Client: The target is a globin domain-containing protein from Rhabditida, possibly a single domain of it.

Target sequence: MVNVDGLKKHASQYKMGKDTVTEYHKQLFKKHPEMADHYGADGIDPDRLGASQKFVMFGSAELQYFFQLPGAFGEDRKWRSALSNFKEQYSDVGVPLSEFYKVTDAFLAAMEKNAGGVSAEQKKDWEELLTKAYNDMKSWKWF

The binder is a helical minibinder of 86 residues, starting from: MSEEEREELEDAREFAEELIGAMREFMKEIRAELKRTRSERLKRLARKLIRLFQEMIASLSRGEPIDMDLLGKTFRVMHAYYKEAQ

Computed backbone of the complex, before any changes:
Amino acid sequence: MVNVDGLKKHASQYKMGKDTVTEYHKQLFKKHPEMADHYGADGIDPDRLGASQKFVMFGSAELQYFFQLPGAFGEDRKWRSALSNFKEQYSDVGVPLSEFYKVTDAFLAAMEKNAGGVSAEQKKDWEELLTKAYNDMKSWKWF
Amino acid sequence: MSEEEREELEDAREFAEELIGAMREFMKEIRAELKRTRSERLKRLARKLIRLFQEMIASLSRGEPIDMDLLGKTFRVMHAYYKEAQ
Repeated sequence: MVNVDGLKKHASQYKMGKDTVTEYHKQLFKKHPEMADHYGADGIDPDRLGASQKFVMFGSAELQYFFQLPGAFGEDRKWRSALSNFKEQYSDVGVPLSEFYKVTDAFLAAMEKNAGGVSAEQKKDWEELLTKAYNDMKSWKWF
Repeated sequence: MSEEEREELEDAREFAEELIGAMREFMKEIRAELKRTRSERLKRLARKLIRLFQEMIASLSRGEPIDMDLLGKTFRVMHAYYKEAQ
């Protein structure tokens, strides 16, 4: 059972700022360098993404899409709407659904660094929530 | 208002100011490209992106929370813009 209120609280603990909103993409490209090509970041040092206005904007959007998921869970229309944002974002950059697991890994690393750490229970709940998201998008044949 | 609540409001305002700054820098770049390019599609995307940034800046300047639908549309147009500019 996903602790929705716990995940909402965890998301609210993320320190939002210019230096922290690029962490998701930094982790994504460090852990999965092949992903950089989808974002036009091939050859960019992930440690310098915070100087990129493009990635400040992309990171801000991506984090907000993750953070809205717990609040949408449990109501089908809100859940479908929130996942529509994910579908559109990854479809636009050409990331296939089969690579969605790479985003979970990078997101949790960003939460570890900028949201006060990730407890074992938080990790389990985020993974269950994002697995549900993956399975629902797959079942809807959105990718 | 508690000290914690005041600090959270300050952090939110500071983040909004950083986003506004980033959008303004993007608009300078986009306006320069709008003058240079002969691509009618890139011109249309550039103009649309500028309008979306201005709308988001106005909303953030009024102290409104980030509008997720506007942010999503802006992100999609920004991606289309950079893909066209390649």

What is the site like?

Consultant: It is mostly helical, with a loop alongside, and mixes nonpolar side chains with charged and polar ones. All structures here are computed, as is every verdict on whether a change helps binding; nothing is measured. The starting design has no reliably predicted position on the target.

Client: The first step is L71E, in the binder's third helix. How does it fare?

Consultant: It ranks lower than the start, which remains the baseline, meaning the best design so far. A nonpolar side chain becomes charged, but neither version docks convincingly, so contacts cannot explain the loss.

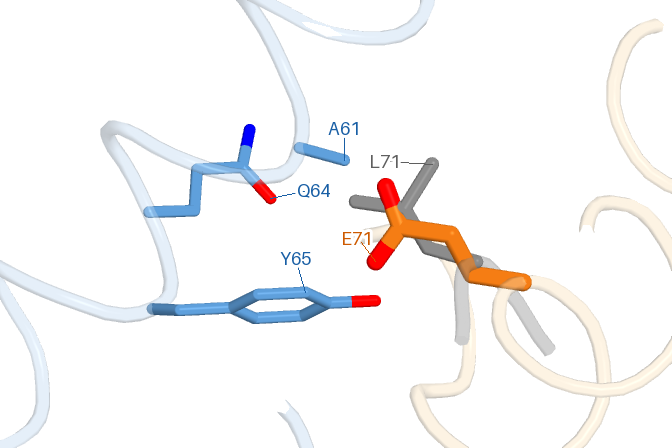
L71E near target A61, Q64 and Y65, with the old side chain gray, the new one orange and target residues blue. Dashes in these pictures mark polar contacts in a single prediction; the discussion ignores those that don't recur across predictions.

Client: What about E18L, in the first helix?

Consultant: It scores far above the start and becomes the baseline. The binder now takes a definite position, with L18 resting against target G17, K18, V21 and V56. Leucine probably suits this patch because it can cover the valines and the lysine's carbon chain without the cost of burying a charge.

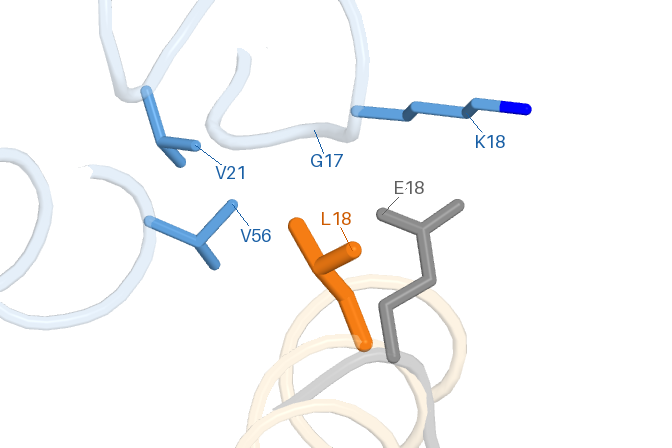
E18L beside target G17, K18, V21 and V56.

Client: And E25I, further along that helix?

Consultant: It underperforms the E18L baseline in silico. Isoleucine lies against target Q53 just as glutamate does, so it gains no partner. Elsewhere, binder I66 loses contact with target Q64, and hydrogen bonds disappear between the binder's M68 backbone and target Y65, and between binder D69 and target N85.

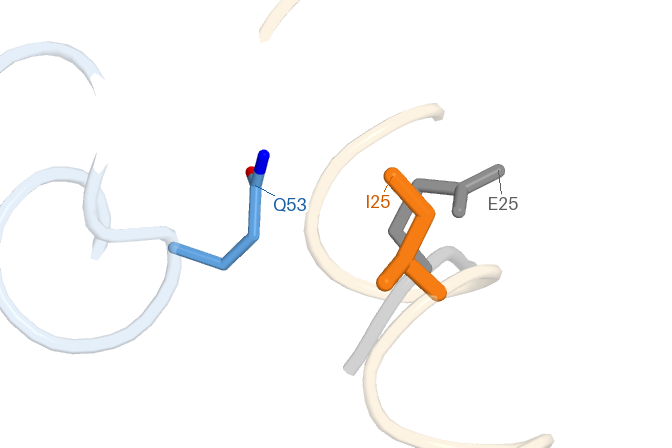
E25I next to target Q53.

Client: How does L18V+M68A compare?

Consultant: It is a large predicted loss, and the binder's placement becomes uncertain. In the baseline, L18 covers its patch around target V21, while M68, in the third helix, meets target Q64, Y65 and Q68. Both substitutions shorten a side chain and plausibly leave gaps, but their effects cannot be separated.

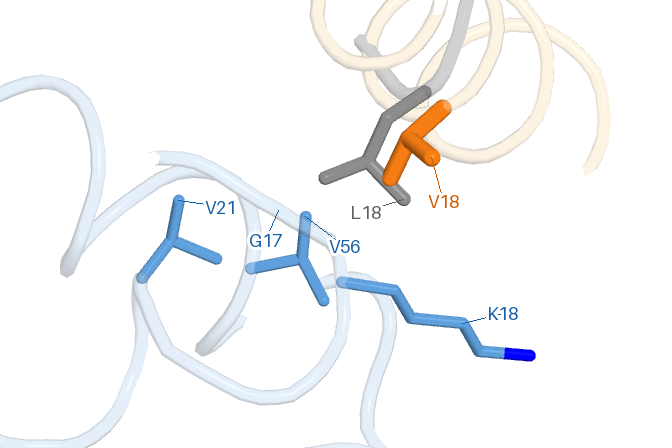
L18V with target G17, K18, V21 and V56.

Client: What does E25L do?

Consultant: It scores below the baseline. Leucine still touches target Q53, but binder L18 loses target V21, binder I66 loses target Q64, and the binder's M68 backbone bond goes. Both nonpolar replacements fare worse than glutamate, which suggests that this position prefers a polar side chain, though the local contact does not show why.

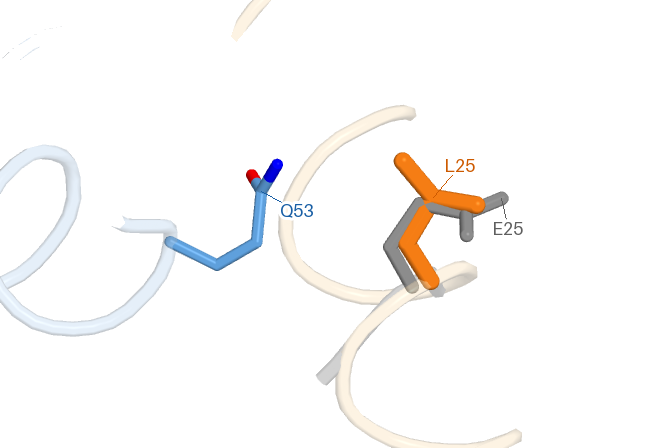
E25L alongside target Q53.

Client: What happens with L19S+M78R?

Consultant: The pair ranks far lower, with no dependable docking. Beforehand, L19 in the first helix only grazes target M57 and S60, while M78 in the third sits against target M57 and F58. Arginine would bring a charge to that nonpolar surface, and serine may weaken the binder's own helix. Either could be responsible.

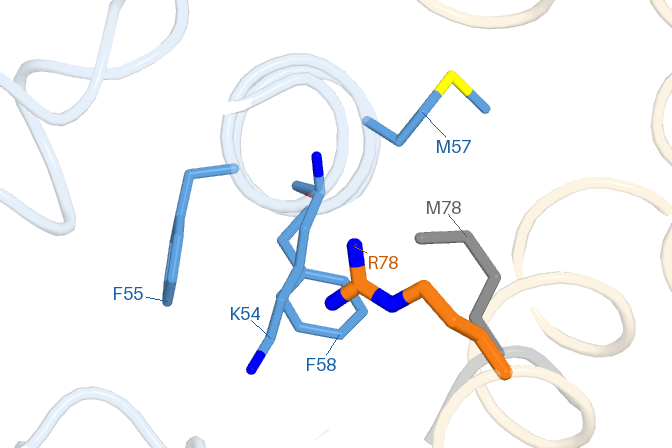
M78R laid onto the earlier design's pose, near target K54, F55, M57 and F58.

Client: And F15W+L71M?

Consultant: Together they are predicted to destabilize the complex greatly. In the first helix, tryptophan keeps phenylalanine's contacts with target M16, V21 and S60 and adds L63 and F67. Methionine keeps leucine's contact with target A61 but loses Y65. Binder D11 and E14 also lose their salt bridges to target K15, and the binder's M68 backbone bond goes. The larger ring may shift the fit, though neither substitution is assessed alone.

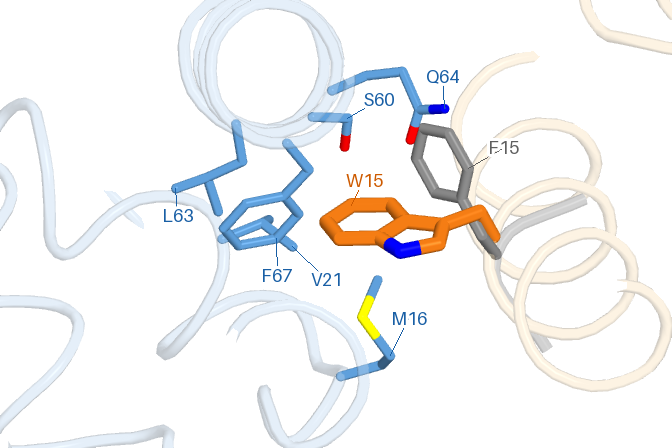
F15W, with the old binder laid onto the new pose, among target M16, V21, S60, L63, Q64 and F67.

Client: What about F53Y, in the second helix?

Consultant: It scores far below the baseline. Binder F53 only brushes target M57, yet with tyrosine there is no clear binding arrangement. So faint a contact explains little. Perhaps the ring faces the binder's core, where an added hydroxyl would be hard to accommodate.

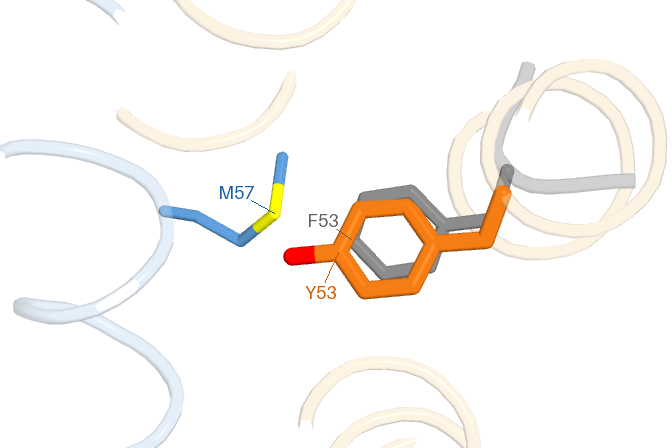
F53Y near target M57.

Client: How does M78Q do?

Consultant: It brings a predicted loss. Glutamine retains the contacts with target M57 and F58 and adds a hydrogen bond to the backbone of target K54. However, the binder loses E14's salt bridge, I66's contact with target Q64 and M68's backbone bond. The new bond may not repay the cost of placing a polar amide against nonpolar neighbors.

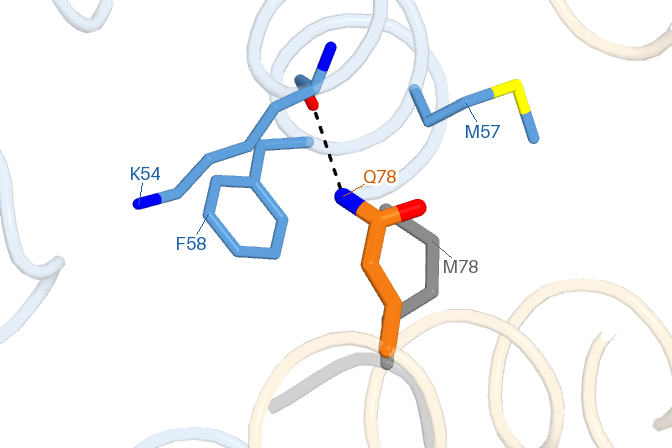
M78Q beside target K54, M57 and F58.

Client: And F26L, in the first helix?

Consultant: This step is a large predicted gain, making E18L+F26L the baseline. Phenylalanine has no consistent contact with the target, whereas leucine nestles against target Q53 and K54. Binder A22, L71 and F75 also gain contacts with target Q53, Q64 and V93, respectively, while binder E25 leaves Q53. The smaller side chain seems to let both helices settle more closely onto the site.

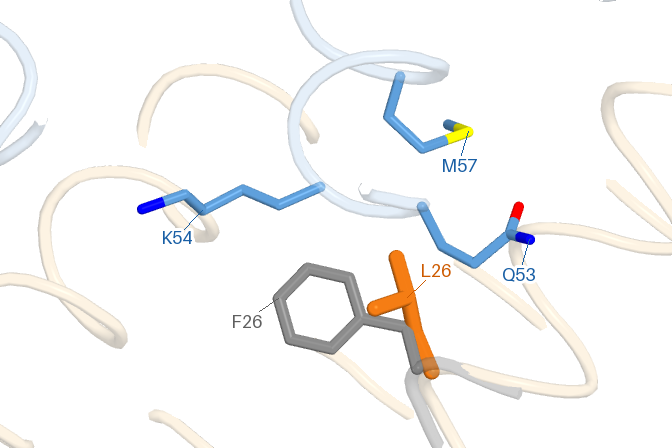
F26L with target Q53, K54 and M57.

Client: What comes of D11L+L19K, both in that helix?

Consultant: It ranks far lower than the new baseline. Where L19 makes only glancing contact, lysine lies along target M57, S60 and A61 and hydrogen bonds to the S60 backbone and Q64. But replacing binder D11 removes a salt bridge to target K15, leaving a leucine that skims target A11 and S12. Binder E14 loses its bridge too, and binder L18 loses target K18 and V56. The new contacts, including a bridge from binder E4 to target K8, apparently cannot compensate.

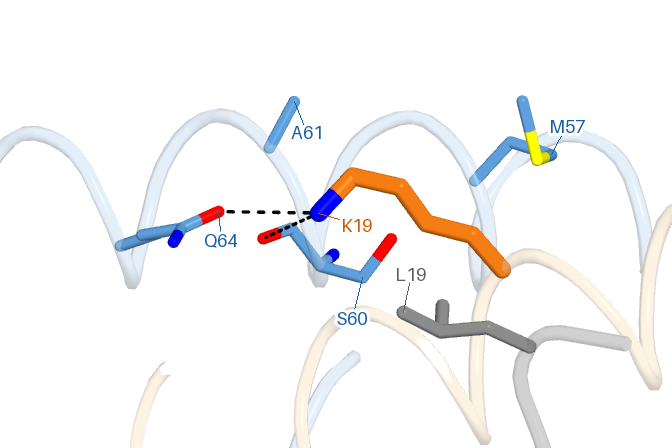
L19K near target M57, S60, A61 and Q64.

Client: What about R76H, in the third helix?

Consultant: It ranks about level, so the baseline stays. Arginine touches target E88 and D92, forming a salt bridge with E88; histidine touches D92 and hydrogen bonds to it. Binder H79 gains target F58 but loses bonds to the backbones of target H38 and D92, and the binder's M68 backbone bond goes. It looks like an even exchange.

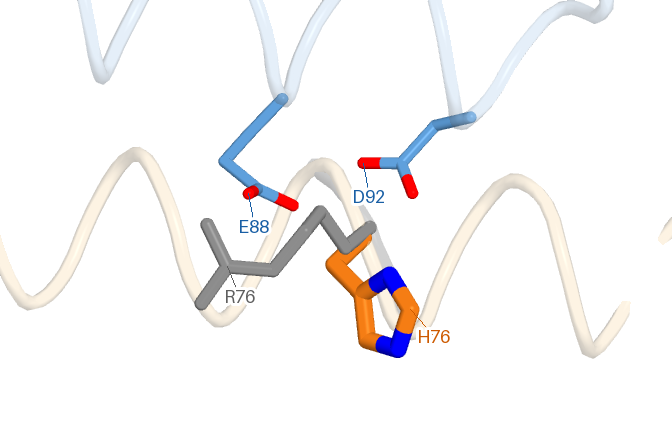
R76H beside target E88 and D92.

Client: And F75K, next door?

Consultant: It scores about the same as the baseline and is not carried forward. Phenylalanine contacts target F58, A61, Q89 and V93. Lysine keeps the first two and forms a salt bridge with target E62. Its carbon chain probably replaces some of the ring's packing, while its charged tip finds a partner at the edge of the patch.

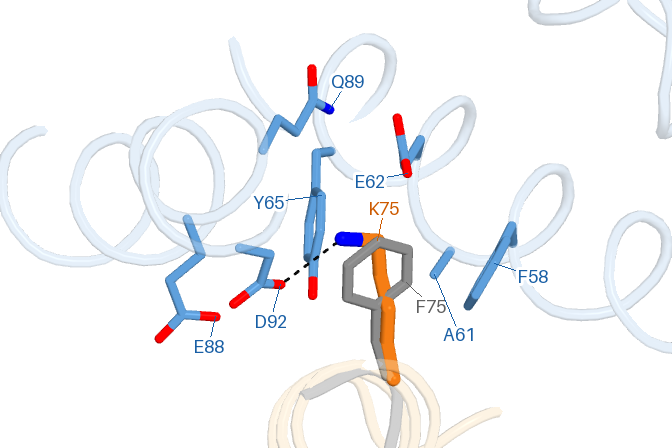
F75K among target F58, A61, E62, Y65, E88, Q89 and D92.

Client: How does F53N+F75L fare?

Consultant: The pair underperforms in silico. Asparagine, like the ring it replaces, scarcely reaches target M57. Leucine keeps target F58 and A61 and trades Q89 and V93 for M57. Meanwhile binder A22 loses target M57, and binder L26 loses target Q53 and K54. A small polar residue at binder position 53 might leave the first helix poorly supported, but F75L could contribute too.

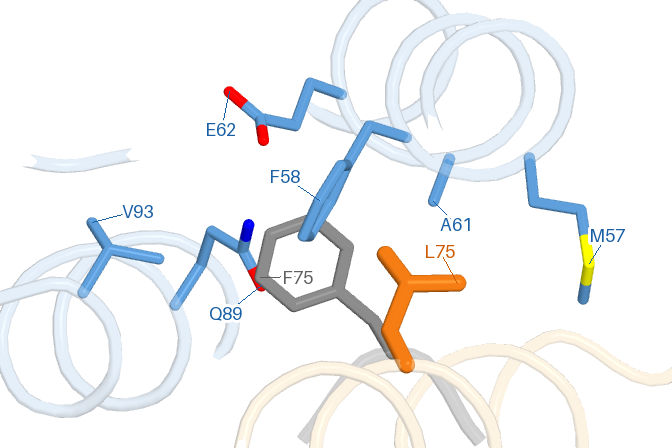
F75L with target M57, F58, A61, E62, Q89 and V93.

Client: What about F75I+R76H?

Consultant: It is predicted to stabilize the complex and becomes the baseline. Isoleucine sits against target M57, F58 and A61, giving up Q89 and V93. Histidine hydrogen bonds to both target E88 and D92 in place of arginine's salt bridge. Binder M68 gains target Q68, and binder H79 again exchanges its bonds to the target backbone for contact with F58. Since R76H alone is neutral, the gain probably comes from isoleucine or from the two working together.

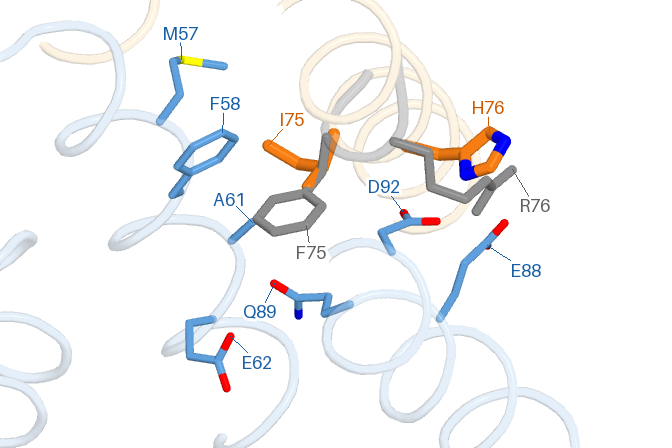
F75I+R76H among target M57, F58, A61, E62, E88, Q89 and D92.

Client: And F15Y+L26I?

Consultant: The ranking is essentially unchanged, and the baseline holds. Tyrosine keeps phenylalanine's packing against target M16 and S60 and forms hydrogen bonds to S60 and Q64. Isoleucine keeps target Q53 but loses K54, and binder E14 loses its bridge to target K15. These effects may cancel, or each may be small.

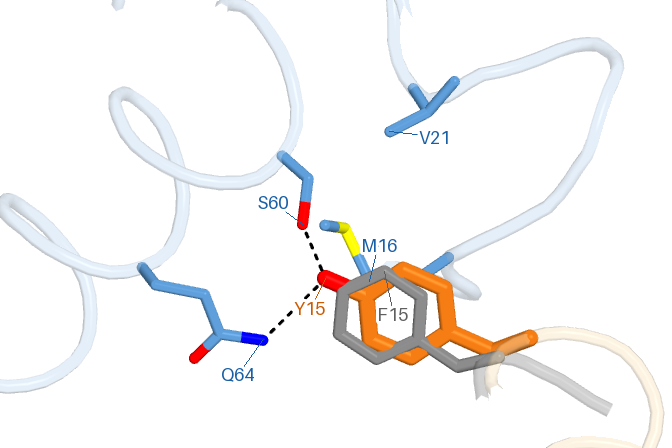
F15Y near target M16, V21, S60 and Q64.

Client: Which design comes out best overall?

Consultant: The one carrying E18L+F26L+F75I+R76H, which ranks far higher than the start and has a confidently predicted interface.

Its sequence is: MSEEEREELEDAREFAELLIGAMRELMKEIRAELKRTRSERLKRLARKLIRLFQEMIASLSRGEPIDMDLLGKTIHVMHAYYKEAQ

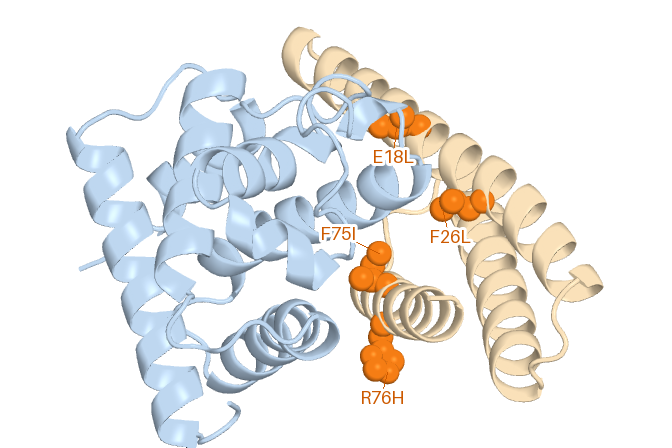
The whole final complex, with the target pale blue, the binder pale orange and side chains that differ from the start as orange spheres.

Client: So what does this target want from a binder?

Consultant: The predictions favor medium-sized nonpolar side chains on two helices. On the first, the clearest evidence is for L18 against target V21 and V56, and L26 against target Q53 and K54. Binder F15 covers target M16 and S60, and binder A22 and M23 meet target M57.

On the third helix, they favor I75 and M78 over target M57 and F58, with binder M68 and L71 around target Y65. Polar groups fit where they have partners: binder D11 and E14 near target K15, binder D69 at target N85, and binder H76 at target E88 and D92. Even lysine matches phenylalanine at binder position 75, probably because it reaches target E62.

Within the binder, the predictions disfavor glutamate at 18 or 71, isoleucine or leucine at 25, phenylalanine at 26, tyrosine at 53 and glutamine at 78. Paired substitutions also argue, less directly, against shortening L18 and M68 or disturbing the salt bridges to target K15. Extra contacts at one position are worth seeking only if the rest of the modelled interface stays well seated.